# Mutating a nanobody against a CBS domain protein

The starting design was a 126-residue nanobody (VHH) that could not be placed reliably on its target, a CBS domain-containing protein from Gammaproteobacteria. All structures and changes in binding here came from prediction, not measurement.

Target sequence: MLVSDYMSSTPITVQQEDNYDLAFEIMEKKNMHHLPVVDNENQVVGIVTRRDLQLAARYFKEAPVEIAEVMHTPVYTTNANTPLASAAKQMNDNRIGCLPVIGDDKIVAGMLTETDLIRALSDLLDS

Starting nanobody: QVQLVESGGGLVQAGDSLRLSCAASGRTDSTATAGWFRQALGKEREFVAVINLTSGRTYYTDSVKGRFTISRDNAKNTVYLQMNSLKPEDTAVYYCARKKSRNIVRFLFEENIDYWGQGTQVTVSS

Numbering runs sequentially along each chain, not by an antibody scheme. Each design was made from the best one so far, called the template. All mutations were in the binder's loops, CDR1, CDR2 and CDR3.

## Design 1

CDR3 received V to P at position 105, L to F at position 108 and F to K at position 109. With no settled starting pose, the old residues had no assignable partners. The design ranked lower than the start. Its placement was also uncertain, so contacts could not explain the drop.

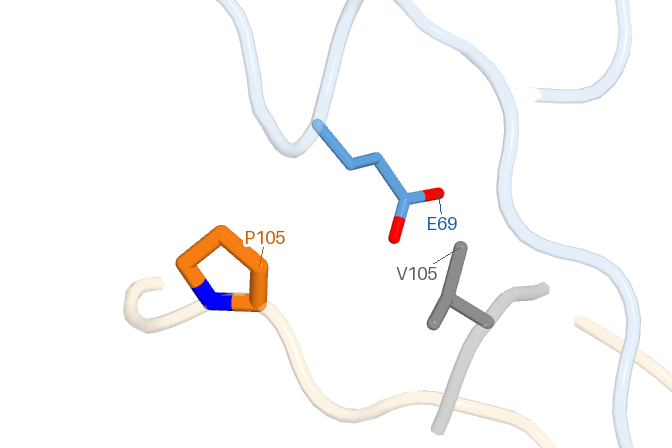
V to P at position 105 near target E69, with the old binder laid onto the new pose (old side chain gray, new one orange, target residues blue). Here and below, any dashes link polar atoms that lie close in one sampled model; the discussion ignores those that don't recur across predictions.

## Design 2

The mutations were R to N at position 57 in CDR2, plus N to Y at position 103 and L to V at position 108 in CDR3, again at residues with unknown partners. They were predicted to destabilize the complex. No dependable pose emerged to suggest why.

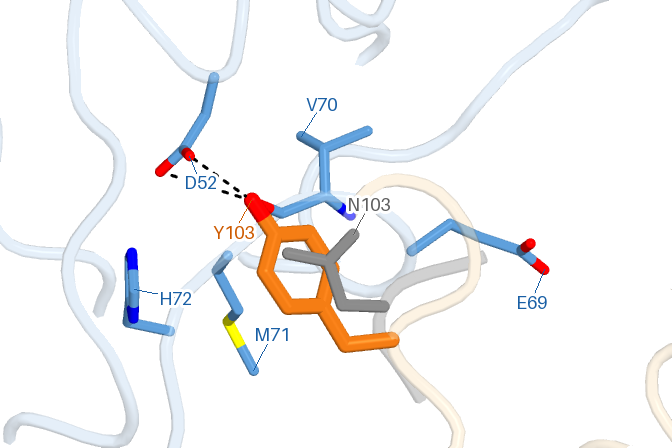
N to Y at position 103, with target D52, E69, V70, M71 and H72.

## Design 3

This design combined N to L at position 52 in CDR2 with I to T at position 104 and R to W at position 106 in CDR3. What the originals touched was still undefined. It ranked lower, likewise without a clear placement, and the starting nanobody remained the template.

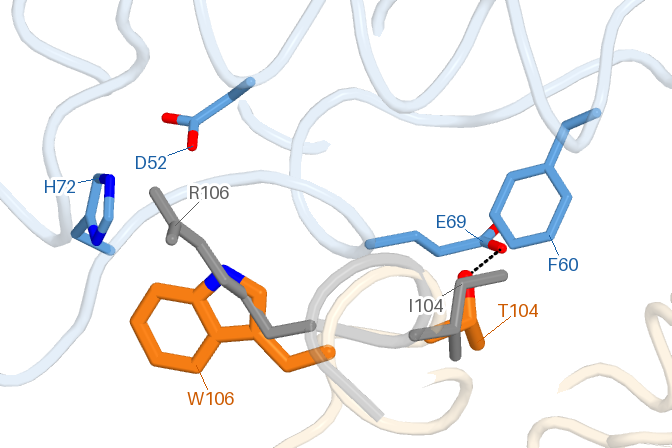
R to W at position 106 and I to T at position 104, with target D52, F60, E69 and H72.

## Design 4

The only mutation was E to P at position 110, replacing a CDR3 glutamate with no established contacts. It was predicted to stabilize the complex, and this design became the template.

The nanobody now had a defined pose, with CDR3 against a largely helical surface including target L55, F60 and V70, and CDR2 near target E66 and E69. P110 itself made no consistent contact, so its effect was probably indirect. Proline restricts the backbone and may have favored a suitable loop shape, although removing the negative charge could also have mattered.

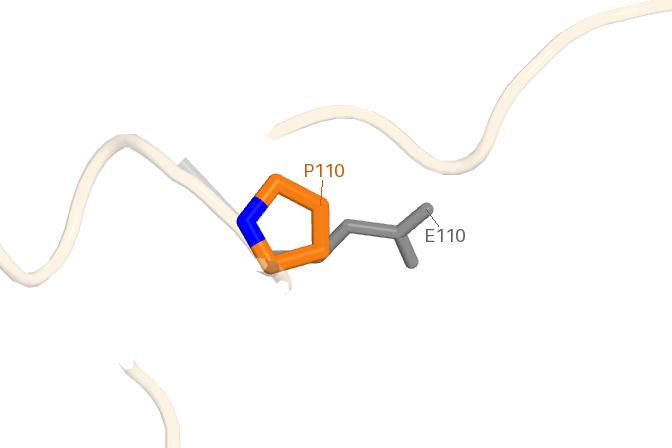
E to P at position 110, with no target residue close enough to draw.

## Design 5

CDR3 took R to I at position 102 and I to F at position 104. R102 had hydrogen bonded to target Q16. I104 had rested against target F60, V65 and E69, sharing a backbone-to-backbone hydrogen bond with the last.

The design ranked lower than the template and its pose became uncertain. Isoleucine's side chain cannot hydrogen bond, and phenylalanine may have been too bulky at 104. Either could have been responsible.

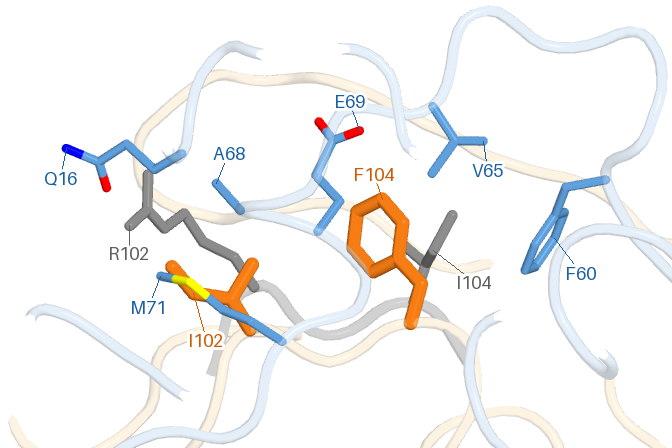
I to F at position 104 and R to I at position 102, with target Q16, F60, V65 and E69.

## Design 6

R to F at position 57 was paired with N to R at position 103. R57 had formed a salt bridge with target E66 and a hydrogen bond to the backbone of target P64. N103 had lain against target V70, hydrogen bonding to the backbone of V70 and M71.

The pair was predicted to destabilize the complex greatly, leaving no reliable pose. A short amide bonded to backbone needs precise spacing, which the much longer arginine probably could not match, though the mutation at 57 may have contributed.

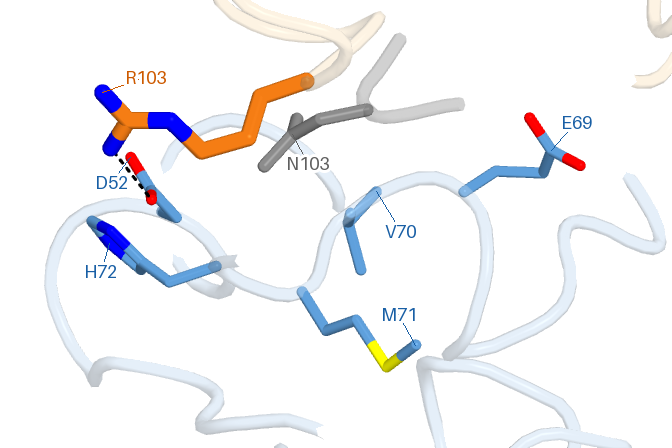
N to R at position 103, with target D52, E69, V70, M71 and H72.

## Design 7

Three mutations fell in CDR2: S to Y at position 55, R to M at position 57 and Y to F at position 59. S55 had only grazed target E69, while R57 had engaged target P64 and E66. Binder Y59 had contacted target F60, A63, V65 and E69, with hydrogen bonds to E69 and the P64 backbone.

This design ranked lower and could not be placed with confidence. Losing the tyrosine hydroxyl at 59 or adding bulk at 55 were plausible causes, but no mutation was tested separately.

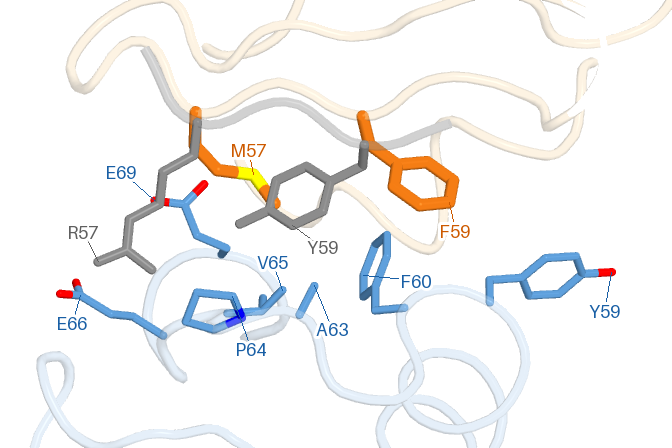
Y to F at position 59 and R to M at position 57, with target F60, P64, V65, E66 and E69.

## Design 8

N to K at position 103 was made alone, replacing the amide that bonded to the backbone of target V70 and M71. The design ranked far lower, and the defined pose was lost.

Here the cost belonged to one position. Lysine can donate hydrogen bonds, but it is long and charged and cannot accept them, so the site probably depended on asparagine's compact geometry.

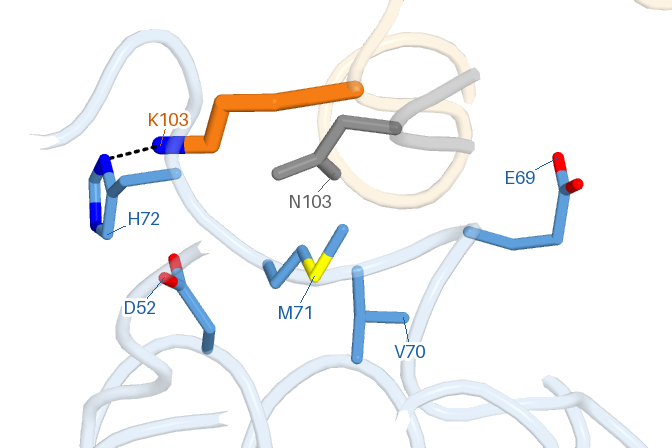
N to K at position 103, with target D52, E69, V70, M71 and H72.

## Design 9

Rings were introduced through N to H at position 52, I to Y at position 104 and L to F at position 108. N52 had hydrogen bonded to target E69, I104 had sat among target F60, V65 and E69, and L108 had leaned on target Y59 and F60.

A large destabilization was predicted, with no trustworthy pose. Three bigger side chains may have crowded a closely fitted surface.

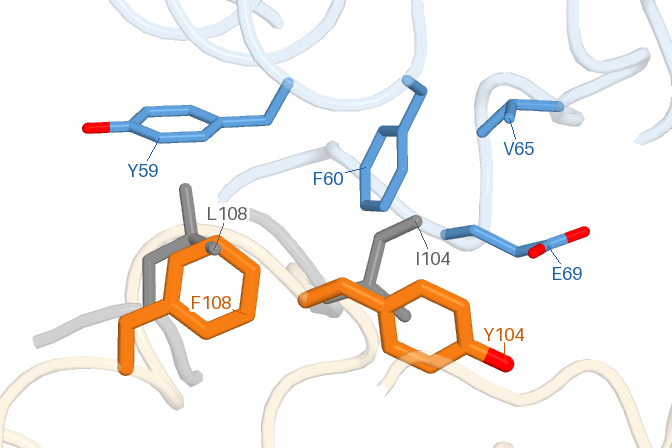
I to Y at position 104 and L to F at position 108, with target Y59, F60, V65 and E69.

## Design 10

This design carried N to R at position 103, V to I at position 105 and L to R at position 108. N103 had held the target backbone, V105 had nestled against target L55, A56 and F60, and L108 had covered target Y59 and F60.

It ranked far lower and lacked a settled placement. Judging by design 8, losing N103 might have sufficed, and a charge in place of a hydrophobic contact at 108 could have added to the cost.

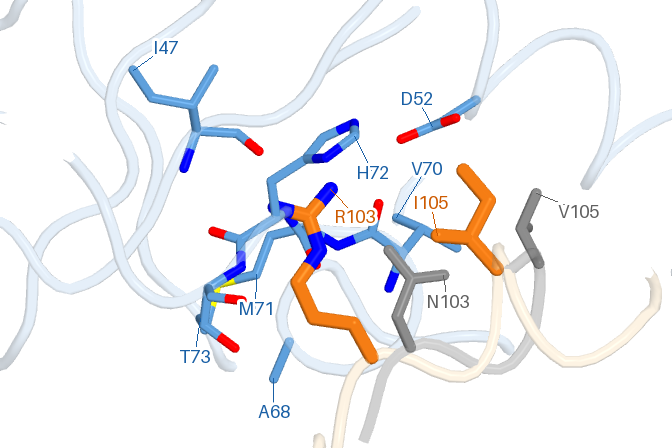
V to I at position 105 and N to R at position 103, laid onto the template's pose, with target I47, D52, V70, M71 and H72.

## Design 11

Three consecutive residues changed: N to Y at position 103, I to T at position 104 and V to Y at position 105. This stretch had bonded to the target backbone from E69 to M71 and covered the hydrophobic patch around target F60.

The mutations were predicted to destabilize the complex severely. No convincing pose remained, probably because hydrogen bonding and nonpolar fit were disturbed together.

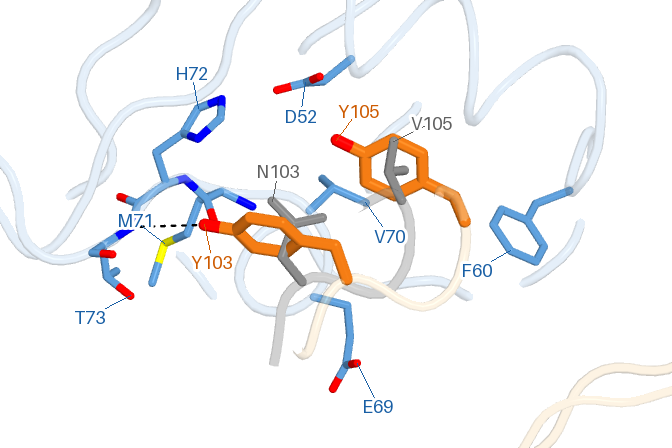
V to Y at position 105 and N to Y at position 103, with target D52, F60, E69, V70 and M71.

## Design 12

I to D at position 104 altered just the residue lying against target F60, V65 and E69. The design ranked far below the template, with an uncertain pose.

Aspartate removed hydrophobic surface and would have put a negative charge beside target E69. Both effects likely hurt, suggesting that the side chain mattered here as well as its backbone hydrogen bond.

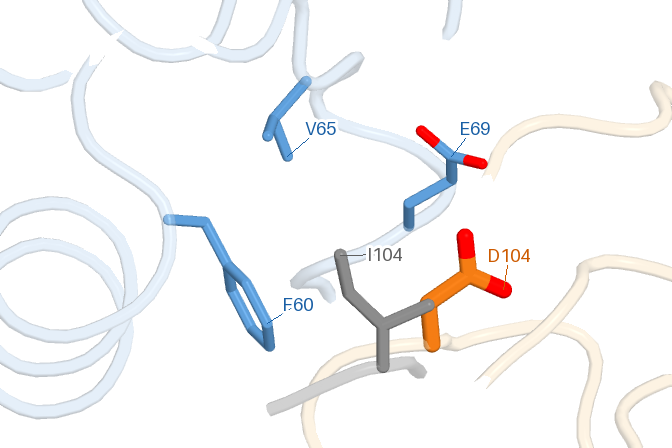
I to D at position 104, laid onto the template's pose, with target F60, V65 and E69.

## Design 13

T to L at position 31 changed a CDR1 residue with no persistent target contact. The ranking was essentially unchanged, and the template was kept.

L31 did not engage the target either, which probably explained the indifference. Binder Y59 lost its hydrogen bond to the target P64 backbone, hinting that this bond was dispensable.

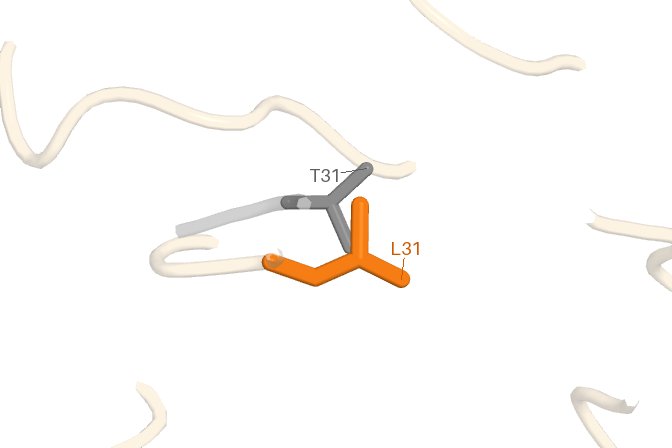
T to L at position 31, with no target residue near enough to show.

## Design 14

The mutations were R to I at position 57, R to K at position 106 and L to I at position 108. R57 had bonded to target P64 and E66, R106 had brushed target H72, and L108 had contacted target Y59 and F60.

The design ranked far lower and had no reliable placement. Two swaps were conservative, but even these change branching or hydrogen bonding. The contacts did not single out a cause.

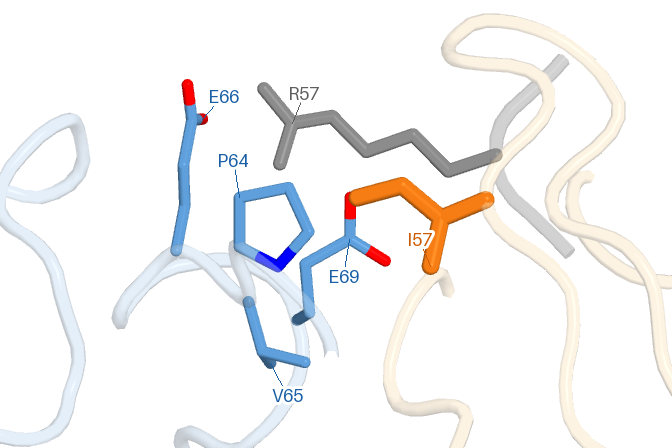
R to I at position 57, with target P64, V65, E66 and E69.

## Design 15

R to Y at position 57 came with K to N at position 99. R57 had supplied the salt bridge to target E66 and a bond to the target P64 backbone, whereas K99 in CDR3 had no regular partner. The pair was predicted to stabilize the complex, and both were carried forward.

Y57 lay against target V65 and E69, while N99 made no lasting contact. Binder S55 gained a hydrogen bond to target E69, and binder S101 gained one to the target T73 backbone. Binder Y59 left target A63, P64 and V65 and bonded to the backbone of target Y59. The salt bridge was apparently replaceable, and this rearrangement may have produced the gain, but neither mutation could be credited alone.

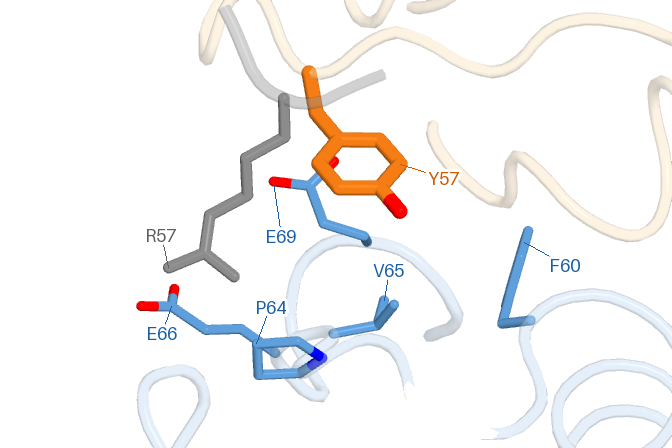
R to Y at position 57, with target F60, P64, V65, E66 and E69.

## Design 16

This design combined N to D at position 52, T to A at position 58 and N to D at position 112. N52 had hydrogen bonded to target E69, while T58 in CDR2 and N112 in CDR3 had no stable contacts. It ranked higher and became the template.

Binder D52 sat against target E69, bringing like charges together, and A58 and D112 found no consistent partners. Binder R106 came near the similarly charged target R51 and lost a hydrogen bond to target H72, while binder R102 lost its contacts with target A68. These mostly unfavorable-looking changes did not explain the gain.

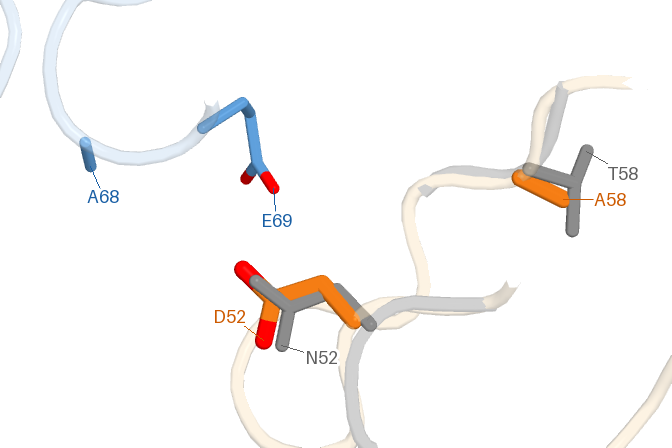
N to D at position 52 and T to A at position 58, with target A68 and E69.

## Design 17

CDR3 received V to A at position 105 and R to L at position 106. V105 had fitted against target L55, A56 and F60. In this template, R106 had formed a salt bridge with target D52, close to target R51.

The complex was predicted to be much less stable, and the pose became unreliable. Alanine probably underfilled the hydrophobic patch, and leucine could not keep the salt bridge, though their shares could not be separated.

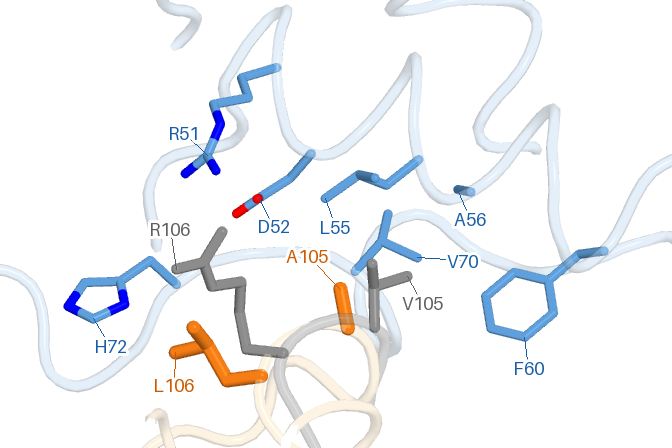
V to A at position 105 and R to L at position 106, laid onto the template's pose, with target R51, D52, L55, A56 and F60.

## Design 18

The mutations were I to V at position 104, R to G at position 106 and F to Y at position 109. I104 had touched target F60 and E69, R106 had paired with target D52, and F109 had rested on target L55 and Y59. The design ranked lower and was not kept.

V104 preserved isoleucine's contacts, including the backbone hydrogen bond, and binder Y57 picked up target V65. However, G106 no longer engaged the target and Y109 only skimmed target L55, making these two the likelier sources of the loss.

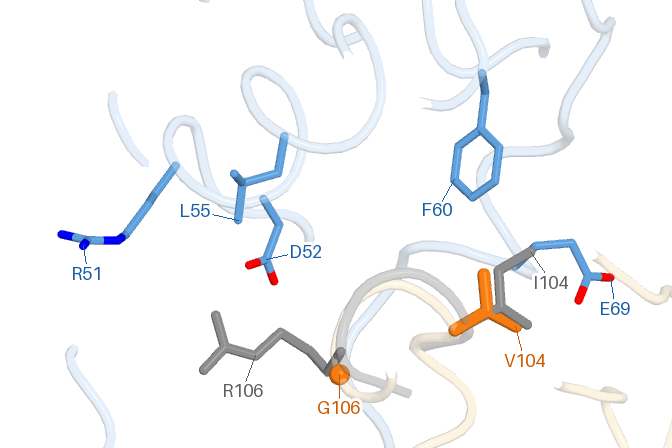
I to V at position 104 and R to G at position 106, with target R51, D52, L55, F60 and E69.

## The resulting nanobody

Design 16 was the best overall and ranked far higher than the start, with a moderately confident predicted interface. It carried P110 from design 4, Y57 and N99 from design 15, and its own D52, A58 and D112.

Final sequence: QVQLVESGGGLVQAGDSLRLSCAASGRTDSTATAGWFRQALGKEREFVAVIDLTSGYAYYTDSVKGRFTISRDNAKNTVYLQMNSLKPEDTAVYYCARNKSRNIVRFLFPEDIDYWGQGTQVTVSS

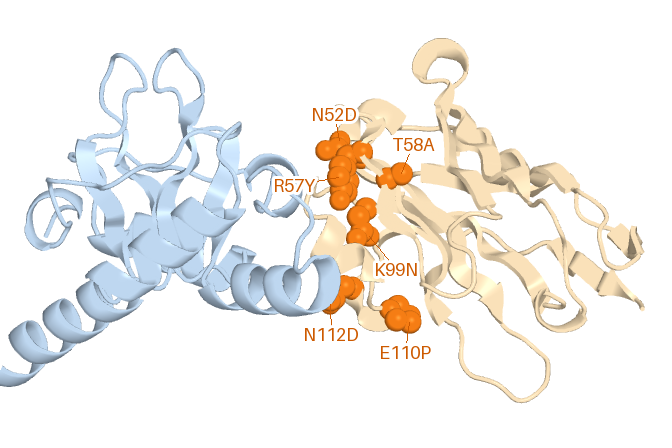
The whole final complex, with the target pale blue, the binder pale orange and side chains that differ from the start as orange spheres.

## What this target wants from a binder

The predictions favored a CDR3 that bonded to the target backbone between E69 and T73 while covering the hydrophobic patch of target L55, A56, Y59 and F60. Single mutations gave the clearest support to a compact amide at binder position 103 and an aliphatic side chain at 104. Evidence from combined mutations pointed to valine at 105, leucine at 108 and phenylalanine at 109, with arginines at 102 and 106 pairing with target E69 and D52, respectively. Proline was favored at 110 despite making no direct contact.

In CDR2, the favored arrangement placed binder S55 and Y57 around target E69, and binder Y59 against target F60. Aspartate at binder position 52 was accommodated, but never shown to help by itself.

The predictions argued most clearly against a long, positive side chain at 103 or an acid at 104. More tentatively, they discouraged aromatic rings at 103 through 105, shrinking V105 and giving up R106.